# Editing a minibinder against a Euplotes crassus ferroxidase

The target was a ferroxidase from Euplotes crassus, possibly just one domain of the full protein.

Target sequence: MLANKRLLLKTLSARSAFFFCSIPSDKDLPMSKYHEISDHFLESLCEQFEAIDQSEIDDVILSQGVLRIDLADEKSTYIINKQSPNKQIWLSSPMSGPYRFDLDLESNKWVGKGEDCILDLLSKELSEWTGEEVQFVYENDLL

The site lay mostly on the target's strands. Ile79, Trp90 and Pro98 offered nonpolar surface, Thr77, Gln83 and Ser92 offered hydrogen bonds, and Arg68 and Arg100 added positive charge. A target loop contributed Pro94 and Met95.

The starting design was a helical minibinder of 65 residues: SYEAAREVNQLLIYALKNGLTAEQLIQLFEDYRAEPGVTPVGKEIADRYADFFREHPEMADVIRQ

Structure prediction before any mutation:
Amino acid sequence: MLANKRLLLKTLSARSAFFFCSIPSDKDLPMSKYHEISDHFLESLCEQFEAIDQSEIDDVILSQGVLRIDLADEKSTYIINKQSPNKQIWLSSPMSGPYRFDLDLESNKWVGKGEDCILDLLSKELSEWTGEEVQFVYENDLL
Amino acid sequence: SYEAAREVNQLLIYALKNGLTAEQLIQLFEDYRAEPGVTPVGKEIADRYADFFREHPEMADVIRQ
């Protein structure tokens, strides 16, 4: 029912001001290390999505810290990207909405509020989507 | 259960393709949540997107590529 075009046209006449919110990230993780770890993470995740049956995934694009996955229904898109100011990974899920994940330095996993790591969430959702077992793994578990 | 998230996700992707700024995205999600028939889950998800772009307005350009 929601007419995206009507909402879009209303929004293009927007008058709202916005504010930057700069919140310090975890100071135990240097920014250069954050970039190294998050870039490798997205690269590995990109490869894992590319390995999923092409009948389930239309497109996988990683560019400049943004990983976009278009599902084969032509209407659903995952966005997974670096959120550098907070040293986080952001996820926009077409199945459950947006999330933020912090790198847990003890486990080296990207963890959200509910103790769930991003790969457990993605594994559950992609398994549901495909009807088959899909398991995403961290890079150091690939060997 | 997934219908609300999918609807808001589609709105986000459509808006990014049409070049909306962070300010416009925030307004879009605020307008979405005010529409008749939007479920409480849909309102909650829209609020989470709006909060994200309020906190990180530069991400509208980053995500767009």

Its first helix met that loop and target Thr77, its third helix covered target Trp90 and Pro98, and its tail reached target Ile79. All structures and binding outcomes here were computed, and none was checked by experiment. At each step, a script edited the current lead, meaning the best design so far.

## The tail and the first and third helices

Step 1, Q65L, was predicted to strengthen binding. At the binder's C-terminus, Gln65 had only grazed target Arg68, whereas leucine packed against both Arg68 and Ile79. Its branched hydrocarbon probably suited the isoleucine and the nonpolar stem of the arginine. Leu65 was carried forward.

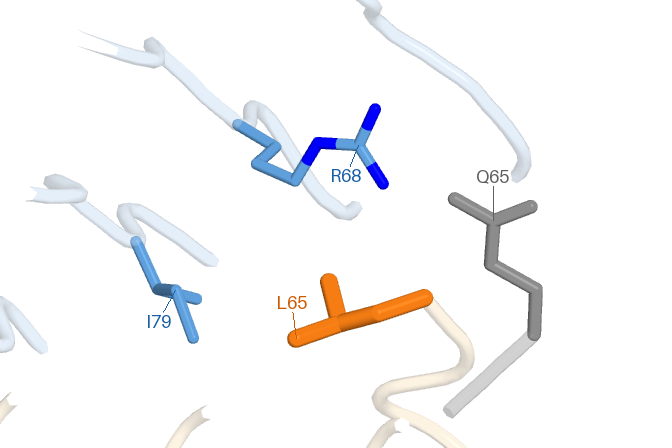
Q65L beside target Arg68 and Ile79, with the old binder laid onto the new pose, the old side chain gray, the new one orange and target residues blue. Dashes in these pictures mark polar contacts in a single prediction; a bond that most other predictions lack is treated as absent in the text.

With L16E in step 2, predicted affinity decreased sharply. Leu16, in the binder's first helix, had brushed target Ile79. Glutamate formed a salt bridge with target Arg68, but binder Lys17 now sat near that same positive charge, and binder Tyr49 came off target Trp90. The ion pair apparently could not make up for losing leucine and shifting the interface.

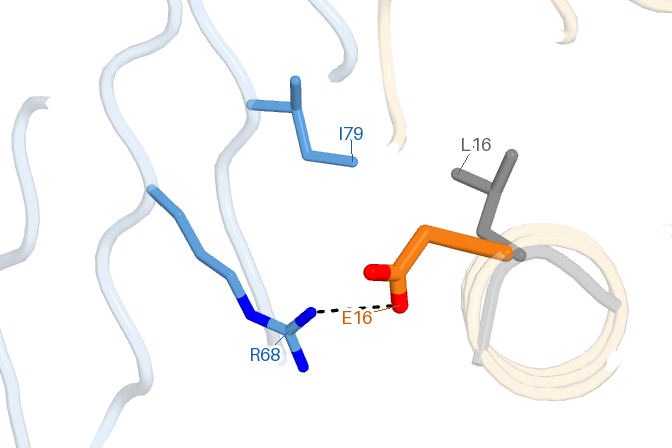
L16E with target Arg68 and Ile79.

Step 3, L16Q+Y49F, was predicted to weaken binding greatly. In the binder's third helix, Tyr49 had lain against target Trp90, Ser92, Gly97 and Pro98 and hydrogen-bonded to Ser92. Phenylalanine lacked its hydroxyl, while glutamine made position 16 polar. The variant could not be placed reliably on the target, so its contacts were unknown, and neither edit could be blamed alone.

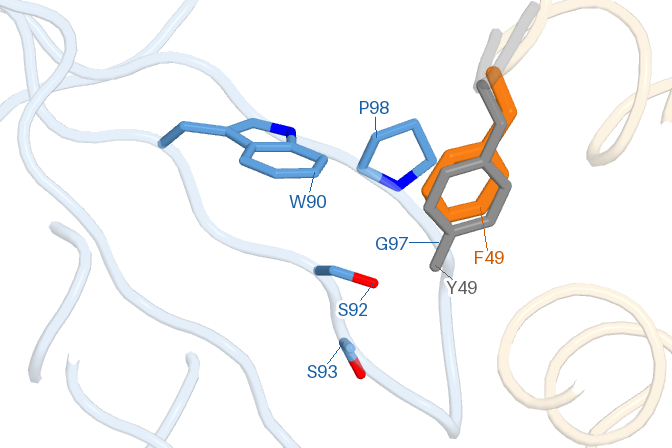
Y49F with target Trp90, Ser92, Gly97 and Pro98.

I63M, in step 4, decreased predicted affinity. Ile63 in the binder's tail had rested on target Ile79, Asn81 and Trp90, and methionine lost the contact with Asn81. A flexible, unbranched chain may have filled this space less snugly.

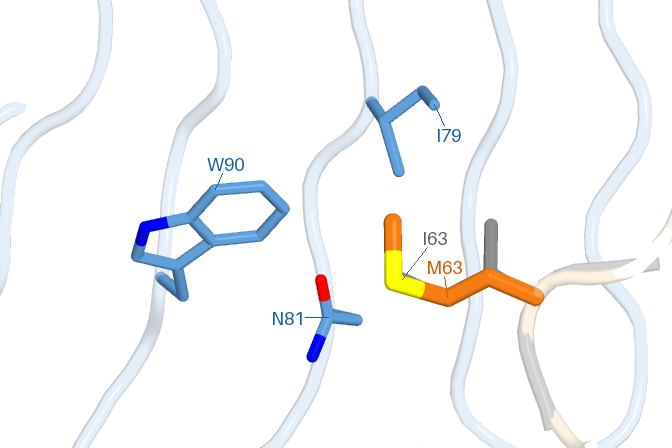
I63M near target Ile79, Asn81 and Trp90, with the old binder laid onto the new pose.

Step 5 tried I63F, and predicted affinity fell steeply. The ring kept isoleucine's partners and added target Val66, while the distant salt bridge from binder Arg6 to target Asp73 disappeared. The local contacts did not explain the drop, though the extra bulk may have changed how the binder sat.

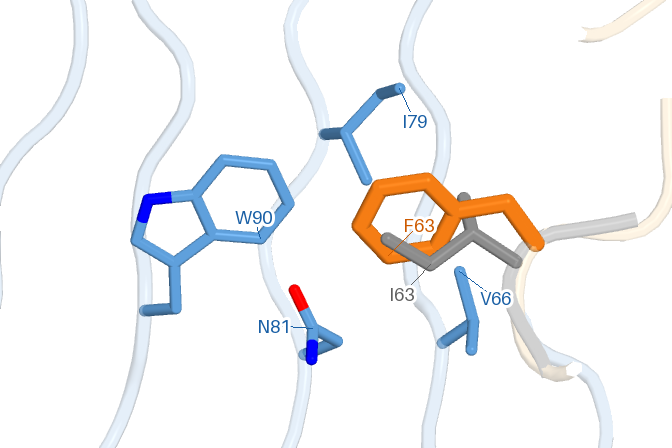
I63F among target Val66, Ile79, Asn81 and Trp90.

N9D+Y49F, step 6, brought a large decrease in predicted affinity. Binder Asn9 had hydrogen-bonded to the backbone of target Thr77 and leaned on Pro94. Aspartate replaced its amide with a charged group unable to donate such a bond, and position 49 again lost its hydroxyl. No dependable bound arrangement emerged. Sharing Y49F with step 3 cast suspicion on that edit without isolating it.

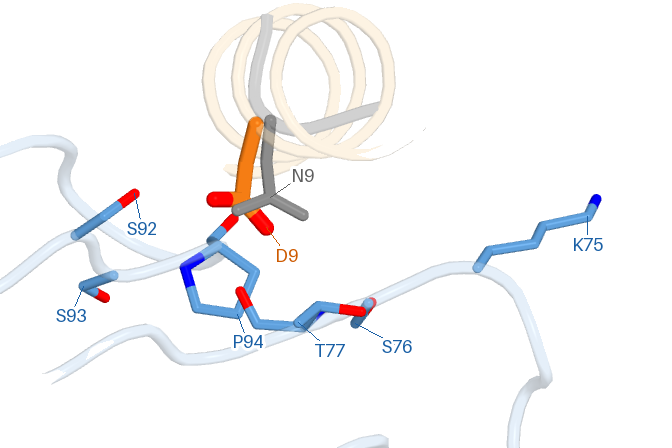
N9D near target Thr77, Ser92 and Pro94, with the variant laid onto the earlier design's pose.

In step 7, I13Q was predicted to weaken binding. Ile13, on the binder's first helix, had covered target Thr77 and Ile79. Glutamine stayed on Thr77 and hydrogen-bonded to target Arg68 but left Ile79, and binder Gln10 lost its bond to the backbone of target Lys75. Nonpolar contact seemed more useful here than the new polar bond.

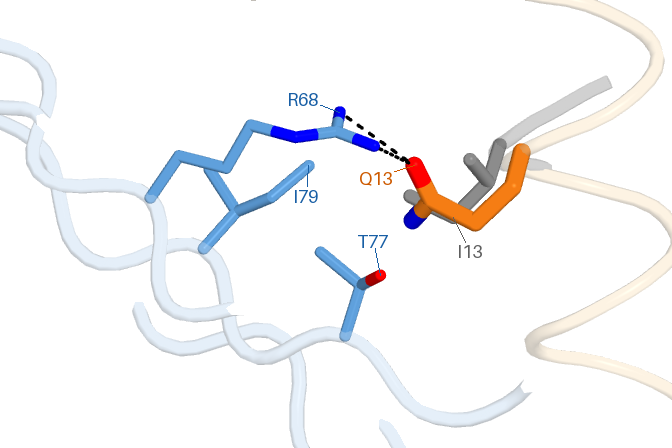
I13Q with target Arg68, Thr77 and Ile79.

Step 8 combined Y2R+N9Q, and predicted affinity increased. Binder Arg2 kept tyrosine's contact with target Met95 and turned a hydrogen bond with target Glu128 into a salt bridge. Binder Gln9, a carbon longer than asparagine, retained target Thr77 and Pro94 while also hydrogen-bonding to the backbone and side chain of Ser92. Elsewhere, binder Phe53 met target Trp90, although binder Gln10 and Ile13 drew away from target Lys75 and Ile79, respectively. Charge pairing, longer reach or both could have helped, and both edits entered the current lead.

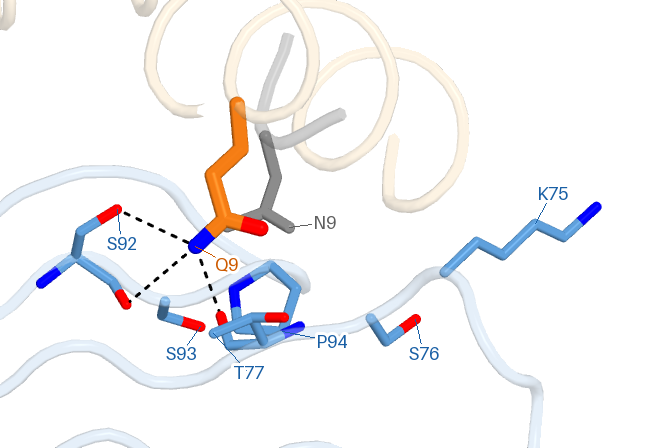
N9Q with target Thr77, Ser92 and Pro94.

Predicted affinity went down with L65M in step 9. Methionine at the binder's end still lay against target Arg68 but gave up Ile79. As in step 1, leucine's advantage appeared to come from covering both.

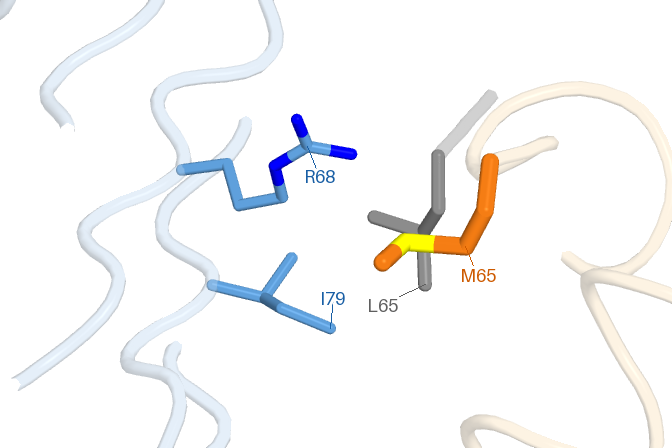
L65M beside target Arg68 and Ile79.

## Around target Gln83 and Trp90

Step 10, I45V+M59F, was predicted to weaken binding. Binder position 45 skimmed target Ser96, Gly97 and Pro98 with either side chain. In the fourth helix, Phe59 kept methionine's contact with target Gln83 and added Pro85. However, binder Tyr49, Phe53 and His56 lost packing against target Ser92, Trp90 and Gln83, respectively. Those losses may have outweighed the gains, but the edits' effects could not be separated.

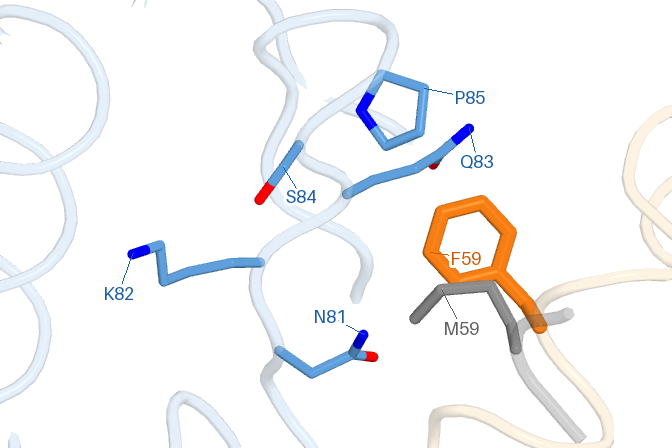
M59F with target Asn81, Gln83 and Pro85.

D61E, step 11, left predicted affinity essentially unchanged. Neither acid made lasting contact with the target from this spot on the binder's fourth helix, so the extra length probably had little to act on. Asp61 stayed.

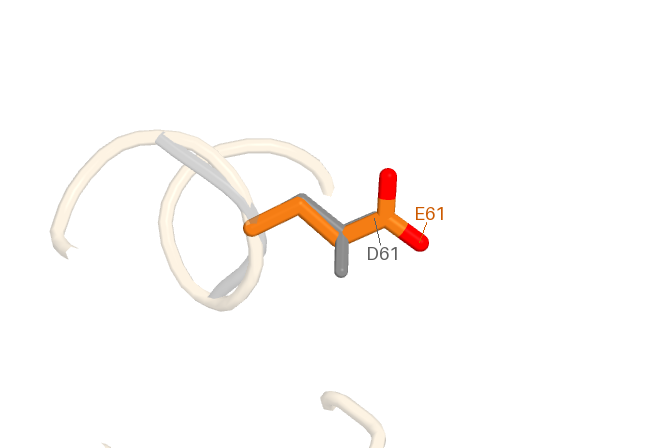
D61E with the old binder laid onto the new pose and no target residue near enough to draw.

In step 12, L12G+E58V was predicted to weaken binding substantially. Binder Leu12 had lightly touched target Ile79, Trp90 and Ser92, and binder Glu58 had just reached target Gln83 and Pro85. Neither replacement held a steady contact. Binder Tyr49 also left target Trp90, and binder His56 lost its hydrogen bond to target Gln83. Glycine might have loosened the first helix and left a cavity, although valine, also a modest helix former, could have contributed.

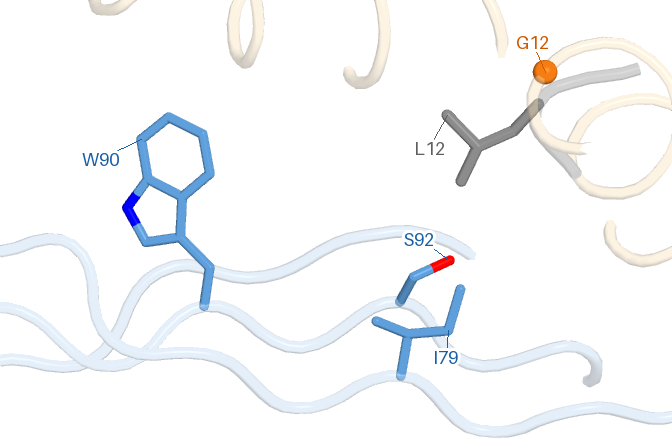
L12G with target Ile79, Trp90 and Ser92.

Step 13, F52Y, increased predicted affinity. Phe52, on the binder's third helix, had packed against target Gln83, Trp90 and Arg100. Tyrosine gave up Arg100 but kept the others and hydrogen-bonded to Gln83. Its hydroxyl plausibly supplied a polar partner while the ring stayed on the tryptophan. Tyr52 joined the current lead.

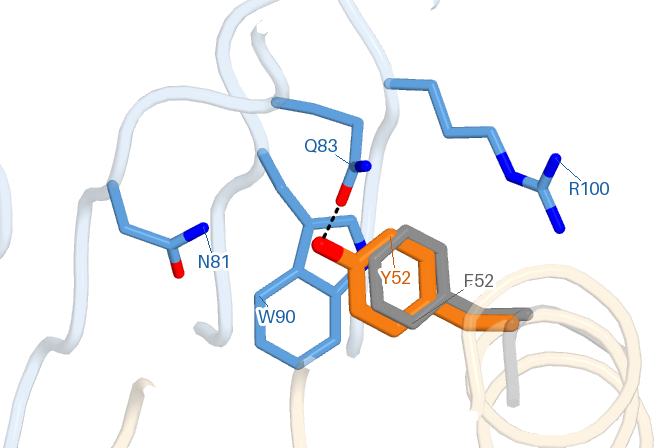
F52Y with target Gln83, Trp90 and Arg100.

With Y52F+M59F in step 14, predicted affinity dropped sharply. Binder Phe52 remained against target Gln83 and Trp90 without the hydrogen bond, and binder Phe59 again extended to target Pro85. Undoing step 13 likely explained part of the loss. The share due to M59F, which had not been tried alone, remained uncertain.

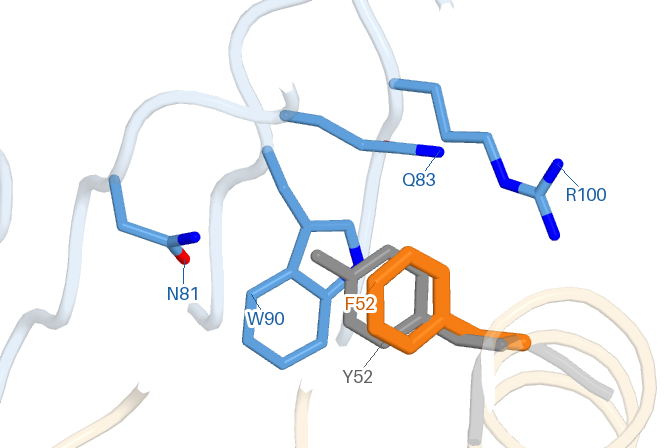
Y52F with target Gln83, Trp90 and Arg100.

## Along the target strand carrying Thr77 and Ile79

L16W, in step 15, was predicted to weaken binding. Tryptophan exchanged leucine's light touch on target Ile79 for packing against Arg68, while binder Ile13 came off target Thr77 and binder Leu65 came off Ile79. Like glutamate earlier, it engaged the arginine as other contacts slipped, suggesting that leucine better accommodated the surrounding interface.

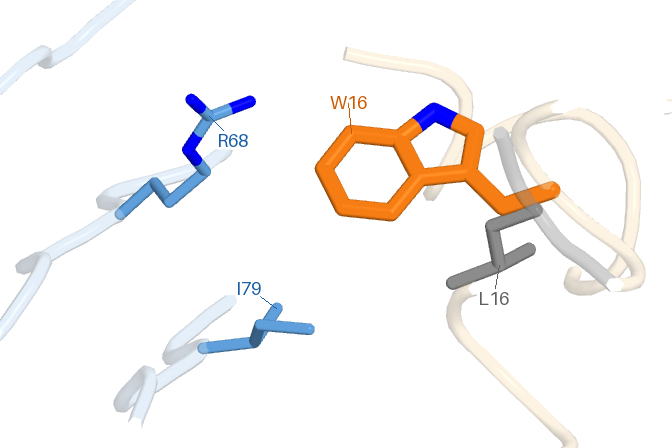
L16W with target Arg68 and Ile79.

Step 16, I63A, greatly decreased predicted affinity. Where binder Ile63 had spanned target Ile79, Asn81 and Trp90, alanine scarcely reached Asn81. Binder Leu65 lost its hold on target Arg68 and Ile79 too. Taken with the methionine and phenylalanine results, this suggested that isoleucine's particular size and shape anchored the tail.

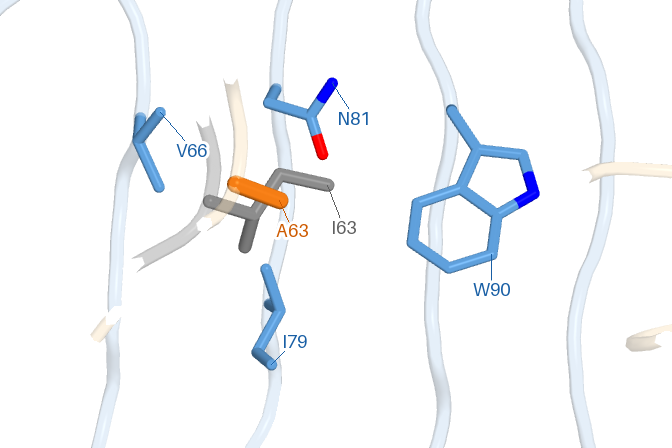
I63A among target Val66, Ile79, Asn81 and Trp90.

Predicted affinity held about level with Q10Y in step 17. By then binder Gln10 only brushed target Lys75, and tyrosine found no consistent partner, so little was gained or lost. Gln10 was retained.

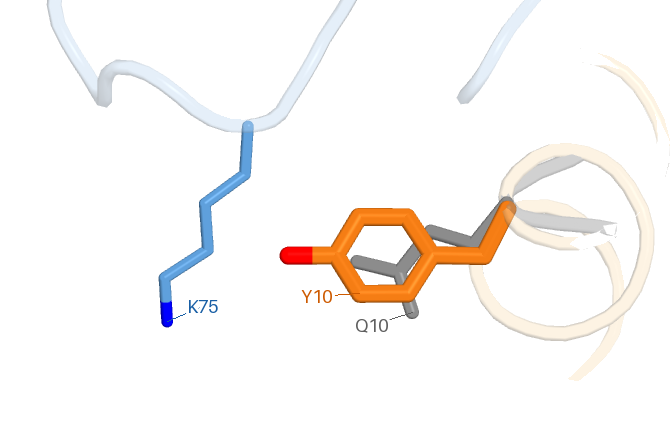
Q10Y near target Lys75.

Step 18, Q9H, made no appreciable difference to predicted affinity. Histidine kept glutamine's contacts with the target's Thr77 backbone and Pro94, and traded the Ser92 bonds for a bond to the Lys75 backbone and packing on Ser76 and Thr77. Binder Arg2 gained a bond to the backbone of target Met95, while binder Arg6 lost its backbone bond to target Pro94. These and other shifts seemed to cancel, and Gln9 stayed.

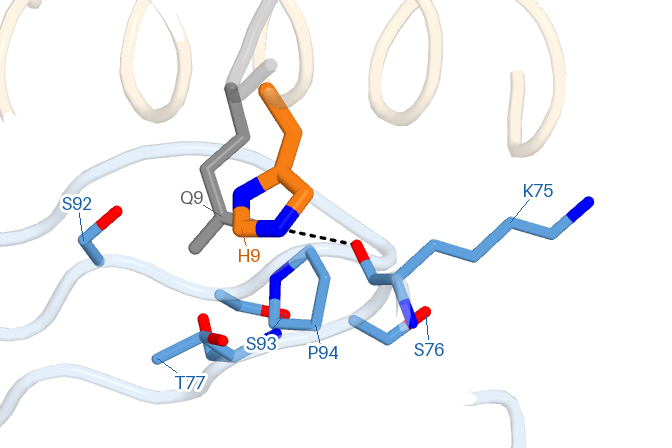
Q9H with target Lys75, Ser76, Thr77, Ser92 and Pro94.

## The whole interface

The best design was the one from step 13, carrying Y2R+N9Q+F52Y+Q65L. It was predicted to bind much more strongly than the start, and its interface was modelled with confidence.

Final sequence: SREAAREVQQLLIYALKNGLTAEQLIQLFEDYRAEPGVTPVGKEIADRYADYFREHPEMADVIRL

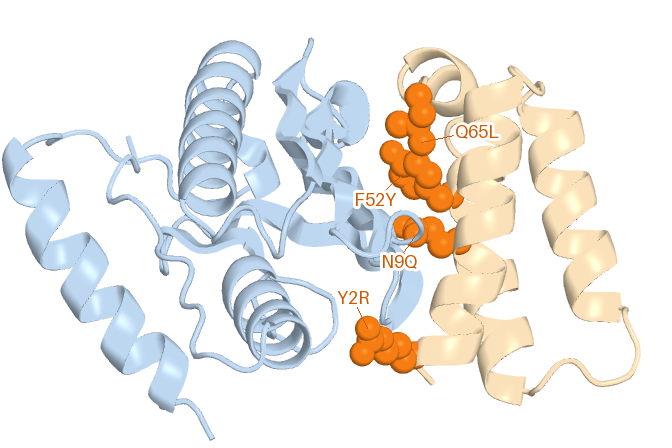
The final complex, with the target pale blue, the binder pale orange and side chains that differ from the start as orange spheres.

The predictions favored branched, medium-sized nonpolar side chains around target Ile79: binder Ile63 extending to target Trp90, Leu65 extending to target Arg68, Ile13 on target Thr77, and Leu16 at the margin. On the third helix, they favored tyrosine at 52, packed on target Trp90 and hydrogen-bonded to Gln83. Binder Tyr49 played a similar role with target Ser92, although support for its hydroxyl came only from paired edits.

At binder position 9, glutamine and histidine, both able to donate hydrogen bonds to the target's backbone, served about equally. Binder Arg2 was less certain: it arrived together with Gln9, and in the final model it lay on target Met95 without the Glu128 salt bridge. Binder positions 10 and 61 tolerated the edits tried.

The predictions argued against shrinking or enlarging binder Ile63, putting methionine at 63 or 65, and reaching for target Arg68 from 13 or 16 at the expense of existing packing. Aspartate at 9, glycine at 12 and phenylalanine at 59 also deserved caution, though each was seen only alongside another edit.